Target, a single-stranded DNA-binding protein from Xanthomonadaceae: MSRGHQRVIVTGHLGADPEVKAPQAGGLIADFRVAVTEVFKNRAGEREEHTEWLRIKAFNRCAEIAQQYLRKGSLVTIEGKLRTERWQASDGSDRYSAWIYCDPRGLTLHGGREHARTGVEHQGRSSAPPGRAPAQPQPGDVDDDIPF

Starting binder: GEEEIVDDLLFDSAEEAVEKLKELLKKYDYLKVIMAFEDEDGDWDFEPFQVNANKDPEKELEELLKFAREKDVKFVYISARKKQ

Modelled complex:
Amino acid sequence: MSRGHQRVIVTGHLGADPEVKAPQAGGLIADFRVAVTEVFKNRAGEREEHTEWLRIKAFNRCAEIAQQYLRKGSLVTIEGKLRTERWQASDGSDRYSAWIYCDPRGLTLHGGREHARTGVEHQGRSSAPPGRAPAQPQPGDVDDDIPF
Amino acid sequence: GEEEIVDDLLFDSAEEAVEKLKELLKKYDYLKVIMAFEDEDGDWDFEPFQVNANKDPEKELEELLKFAREKDVKFVYISARKKQ
Repeated sequence: MSRGHQRVIVTGHLGADPEVKAPQAGGLIADFRVAVTEVFKNRAGEREEHTEWLRIKAFNRCAEIAQQYLRKGSLVTIEGKLRTERWQASDGSDRYSAWIYCDPRGLTLHGGREHARTGVEHQGRSSAPPGRAPAQPQPGDVDDDIPF
Repeated sequence: GEEEIVDDLLFDSAEEAVEKLKELLKKYDYLKVIMAFEDEDGDWDFEPFQVNANKDPEKELEELLKFAREKDVKFVYISARKKQ
């Protein structure tokens, strides 16, 4: 038990659509940033907000799900490991990049529209959701597309 | 900058990844490697390695393969960067 251990679980919104690459050796890689905003009271009792921008790297199935379902503004929960990369820029200065590597099953979509129904699981809700409202594909033809 | 060329590669075999790393070290100065595996508690882990073409790369590649076999690594991510 002398080794350290850490896991990261974050919930937040995407700042932009995921960047997705299909490497020539196969597989899929998705990069995106998640804004995690917390509200607290400072020592003066005033409301403050702090937003942490976190960089996420997802692979294979998680990358496919990100490509298909995540957009700028999407709410997501990521479980994985935080890794800090140190590298040296051409001017000799140290640069640091921190990434959260998403577990193969560490990506959770929040289909708020399906949960926004008041405890009722009926269909007939065919309104396509734009914008910030929980945007999900319409029923019937959709659920077979979301393998979690 | 302009001298940073990044190739992103993903392998589900550590042996294939190490063979590719040998090839990439002829082209890139630095290779970042992430090895993904389940630890003994069933949690996923992502172990980082950096391989420098100028610091005994054959020894580092041997250590990578040994690690991958010991941990039963499930996939390997390689990020290649060129530094002048």

The site was a stretch of target strands and loops, with hydrophobic I29, F59 and Y101 among basic K21, K57, K81 and R83. The binder met it mainly through its own strands. All structures and binding effects here were computed, and none was tested experimentally. Each candidate was compared with the reference, the best design up to that point.

## Candidate 1: F46M/K83F

Binder F46 lay against target F59, K81, Y101, C102 and D103, while binder K83 grazed target Q88. Predicted affinity after F46M/K83F stood far below that of the reference. M46 kept the packing only on target K81 and Y101, and F83's new contacts with target Q88, A89 and S90 evidently did not compensate.

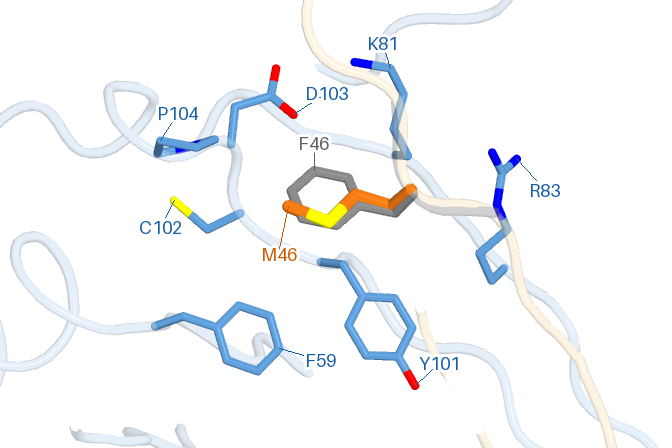
F46M near target F59, K81 and Y101, with the old side chain gray, the new one orange and target residues blue. Here and below, any dashes link polar atoms that lie close in one sampled model; the discussion ignores those that don't recur across predictions.

## Candidate 2: E4V/Y77M

Binder E4 had no lasting contact, whereas Y77 rested on target I29, K57 and F59 and hydrogen-bonded to K57. With E4V/Y77M, the computed verdict was severe impairment. No reliable pose emerged. Methionine lacks tyrosine's ring and hydroxyl, but either mutation could have been responsible.

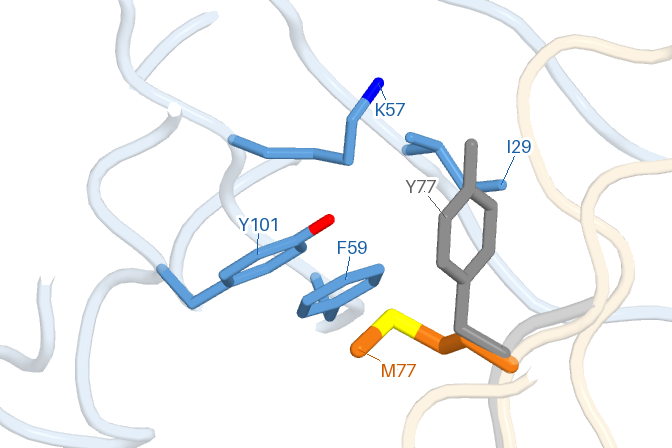
Y77M laid onto the earlier pose, beside target I29, K57 and F59.

## Candidate 3: E4D

This mutation shortened binder E4, which had no stable partner. The variant's modelled affinity seemed about the same as the reference's. D4 also found no partner, and binder Y77 lost its hydrogen bond to target K57 at no apparent cost.

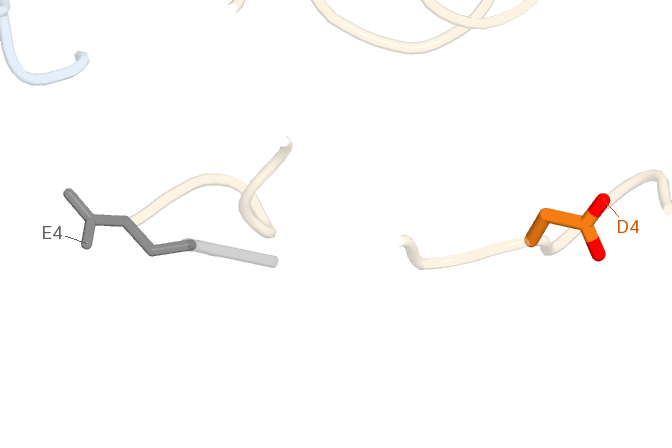
E4D, with the old binder laid onto the new pose and no target residue close enough to draw.

## Candidate 4: F75V/Y77E

Binder F75 and Y77 both touched target F59, with Y77 also reaching I29 and K57. Recognition of the target was predicted to deteriorate sharply. The complex could not be modelled with confidence, perhaps because removing both rings left a hydrophobic patch poorly covered.

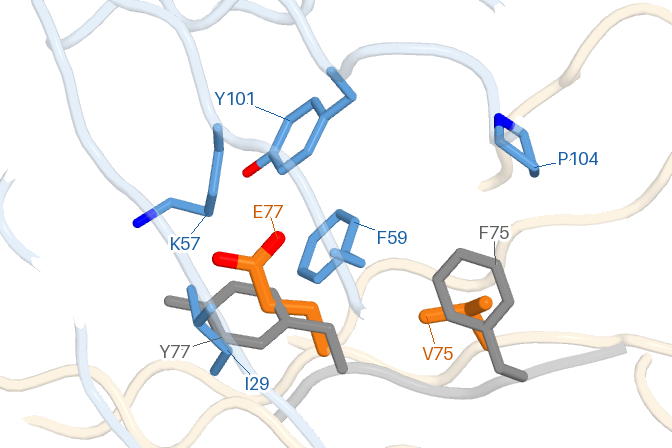
F75V/Y77E laid onto the earlier pose, near target I29, K57 and F59.

## Candidate 5: F46M

Binder F46, which spanned target F59, K81 and Y101 through D103, was changed alone. The short version: worse predicted binding. M46 kept the backbone hydrogen bond to target R83 but covered less surface, suggesting that a broad ring fitted better. The drop was smaller than in candidate 1, so K83F probably added harm there.

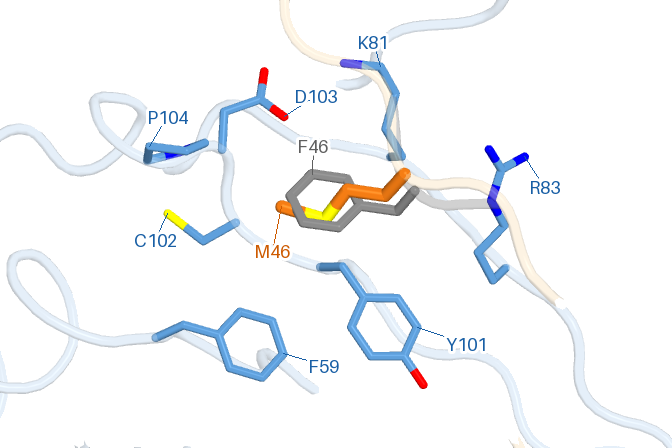
F46M beside target F59, K81, R83 and Y101.

## Candidate 6: L10N

Binder L10 sat against target G27, I29 and F59. Computed affinity after L10N fell far below the reference's, and no dependable pose was found. Asparagine is close to leucine in size, but its polar amide probably suited this nonpolar surface poorly.

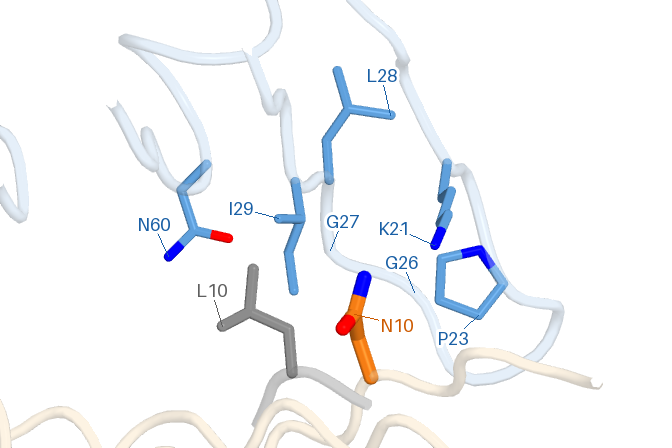
L10N near target G27, L28 and I29.

## Candidate 7: I34S/F46S

Binder I34 and F46 both leaned on target Y101, and F46 also covered its surroundings. The predicted verdict was heavy impairment. The pose was uncertain; small polar serines presumably could not replace the lost packing, though their separate effects were unknown.

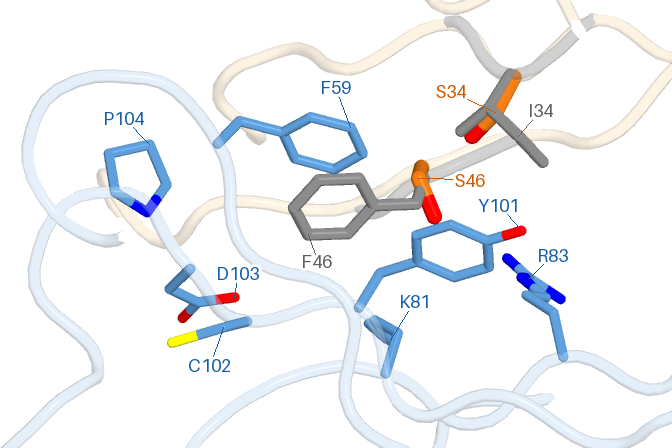
I34S/F46S laid onto the earlier pose, near target F59, K81 and Y101.

## Candidate 8: W44M

Binder W44 packed against target D103 and P104, with a backbone hydrogen bond to target R7. The W44M variant's predicted affinity was much lower than the reference's. M44 touched only P104, and both the R7 bond and binder E47's salt bridge to target R83 disappeared. The large indole may have held this strand in place.

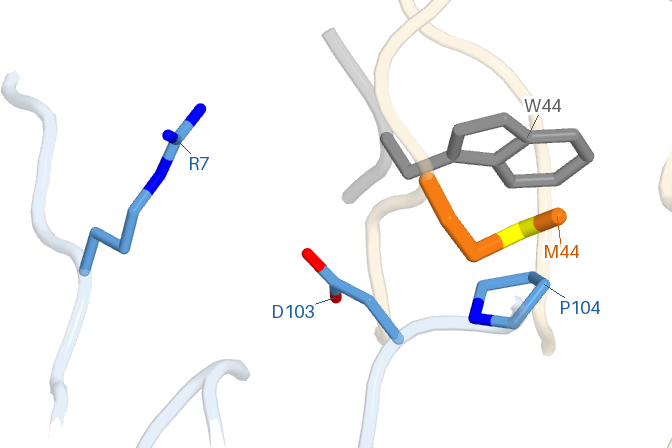
W44M with target R7, D103 and P104.

## Candidate 9: E4Q/R81E

Neither binder E4 nor binder R81 engaged the target consistently. Recognition was expected to continue essentially unaltered. Q4 and E81 also stayed free, which probably explained why the charge changes mattered little.

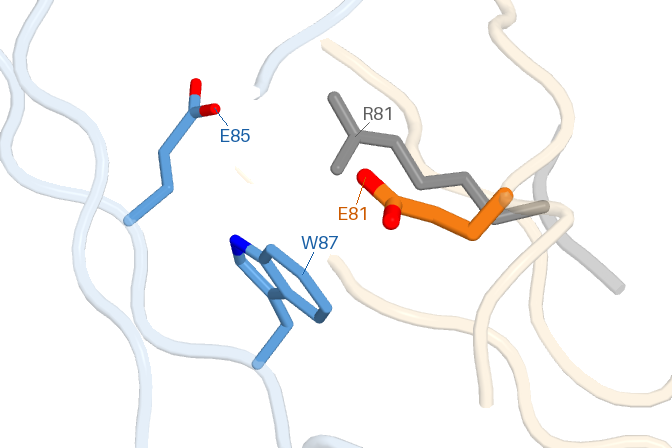
R81E near target E85 and W87.

## Candidate 10: F75Q/R81I

Binder F75 rested on target F59, while binder R81 had no regular partner. In short, predicted binding was far worse. No credible pose was obtained. Loss of the aromatic contact was a plausible cause, since position 81 had tolerated glutamate, but R81I could not be excluded.

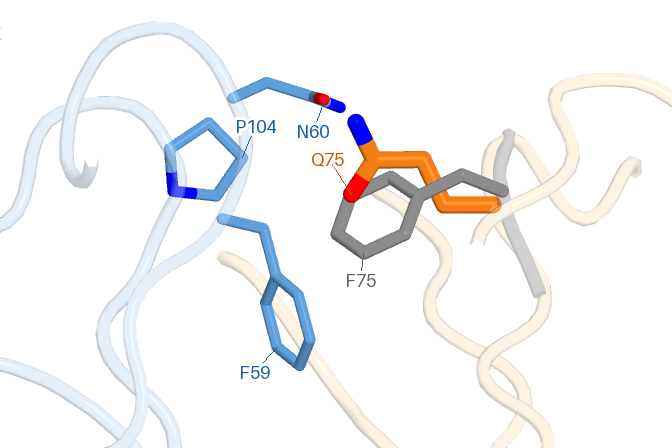
F75Q laid onto the earlier pose, beside target F59, N60 and P104.

## Candidate 11: E4V

Binder E4, with no persistent contact, became valine. Modelled affinity stood far below that of the reference. V4 gained no partner, yet the pose shifted, and binder W44 and E47 lost their bonds to target R7 and R83. Contacts at position 4 did not explain this. The result also meant that candidate 2 could not be blamed on Y77M.

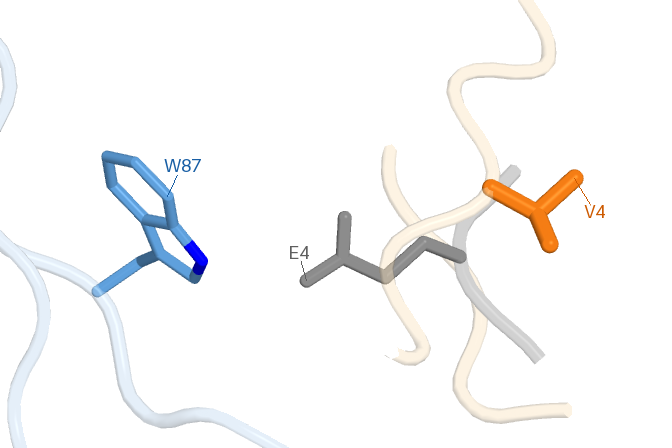
E4V near target W87.

## Candidate 12: D8E

Binder D8 touched target K21 and formed a salt bridge with it. With D8E, the computed verdict was improvement. E8 bridged to both target K21 and K57, probably thanks to its longer reach, although binder E47's bridge to target R83 lapsed. This candidate became the reference.

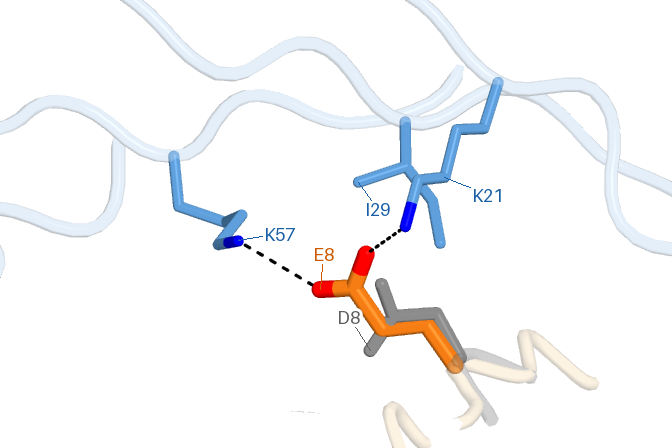
D8E with target K21, I29 and K57.

## Candidate 13: E8D/E47I

Binder E8 paired with target K21 and K57, while E47 now only brushed target R83. The variant's predicted affinity was lower than the reference's. D8 lost K57, I47 added nothing, and binder Y77 came off target Y101. Undoing D8E could have accounted for the decline, though E47I was not tested alone.

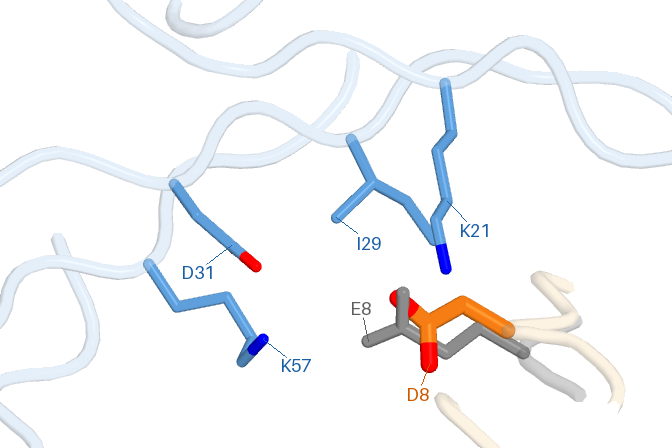
E8D near target K21, I29 and K57.

## Candidate 14: E8D/I34P

Binder E8 bridged target K21 and K57, and I34 lay on target Y101. Recognition was predicted to deteriorate greatly, and no trustworthy pose remained. Since the starting design had docked with D8, proline was the likelier cause: it lacks the backbone NH used in strand pairing.

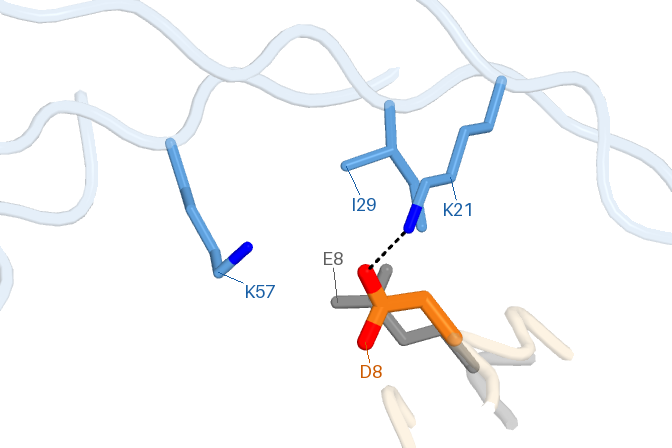
E8D beside target K21, I29 and K57.

## Candidate 15: G1S/D43E

Binder G1 skimmed target W87 and R95, and D43 packed against target R7. The short version: better predicted binding. S1 made no lasting contact, while E43 kept R7 and reached target H5 with a hydrogen bond. Binder E47 regained target R83, and binder R81 settled on target W87. The longer acid seemed the likelier contributor, but was not isolated. Both mutations joined D8E in the reference.

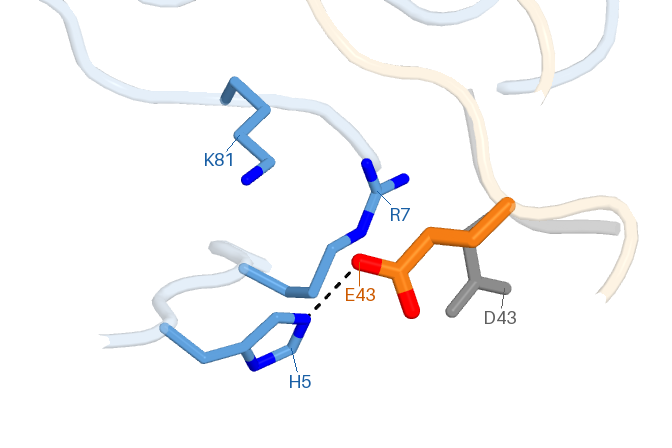
D43E with target H5, R7 and K81.

## Candidate 16: L9Y/F46Y

Binder L9 lightly touched target P23, A25 and I29, while F46 filled the patch around target F59, K81 and Y101. Predicted affinity stood about level with the reference's. Y9 remained marginal. Y46 kept its packing on K81 and Y101 and hydrogen-bonded to target D103 and the C102 backbone, possibly offsetting its lost contact with F59.

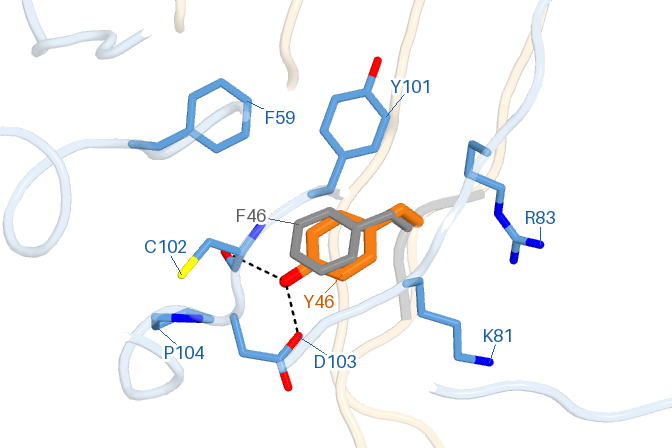
F46Y among target F59, K81, Y101, C102 and D103.

## Candidate 17: E4D

Binder E4, still without a steady partner, was shortened in the updated reference. The computed verdict was no real change. D4 now touched target W87, apparently to little effect, and the reference was kept.

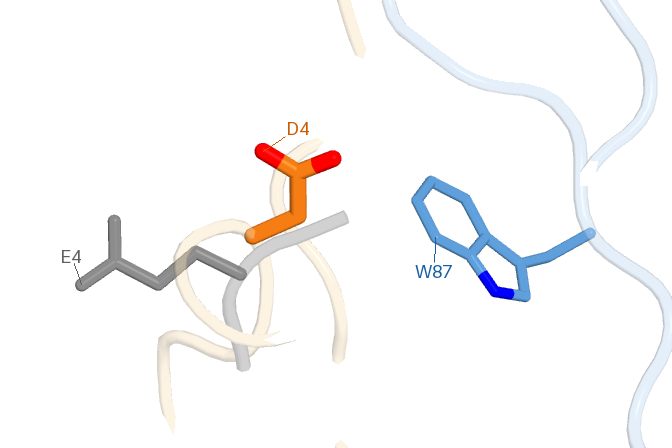
E4D near target W87.

## Candidate 18: I34F/D45S

Binder I34 contacted target Y101, and D45 formed salt bridges with target K81 and R83. The variant's modelled affinity was far lower than the reference's. F34 spread onto target R83 and E85, S45 scarcely reached R83, and binder E43 and W44 lost their hold on target R7. Lost charge pairing, crowding by the ring, or both may have displaced the binder's third strand.

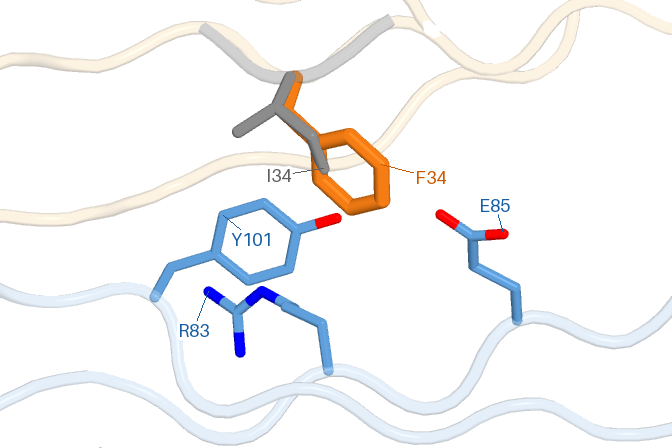
I34F with target R83, E85 and Y101.

## Final design

The best design was candidate 15, carrying G1S/D8E/D43E: SEEEIVDELLFDSAEEAVEKLKELLKKYDYLKVIMAFEDEDGEWDFEPFQVNANKDPEKELEELLKFAREKDVKFVYISARKKQ

It was predicted to bind better than the start, with a confidently modelled interface. In that model, binder E8 bridged to target K57 only.

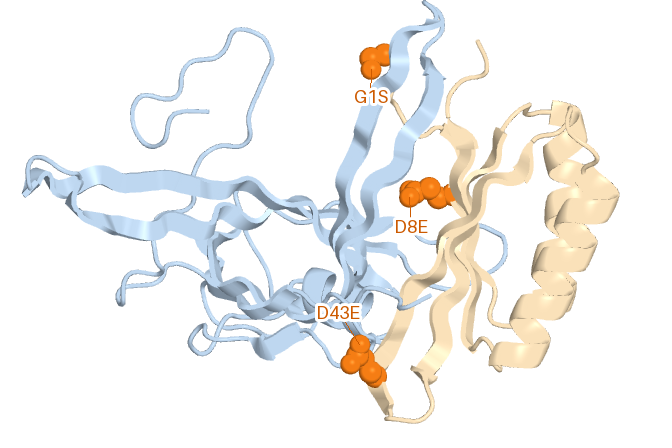
The final complex, with the target pale blue, the binder pale orange and side chains that differ from the start as orange spheres.

## What the target wanted

The predictions favored a hydrophobic center: binder L10 against target I29 and F59, an aromatic ring at binder position 46 against target K81 and Y101, and binder W44 on target D103 and P104. They also supported keeping binder I34, F75 and Y77, although these were changed only alongside other mutations.

Around that center, they favored acids facing the target's basic residues: binder E8 toward K57 and K21, E43 toward H5 and R7, and D45 toward K81 and R83. The evidence was cleanest at position 8, where glutamate outperformed aspartate.

The changes to avoid, by these predictions, were small or polar replacements in the center, methionine at binder positions 44 and 46, and probably proline within a strand. Binder position 4 accepted aspartate or glutamine but not valine, so even a residue without steady contacts could matter.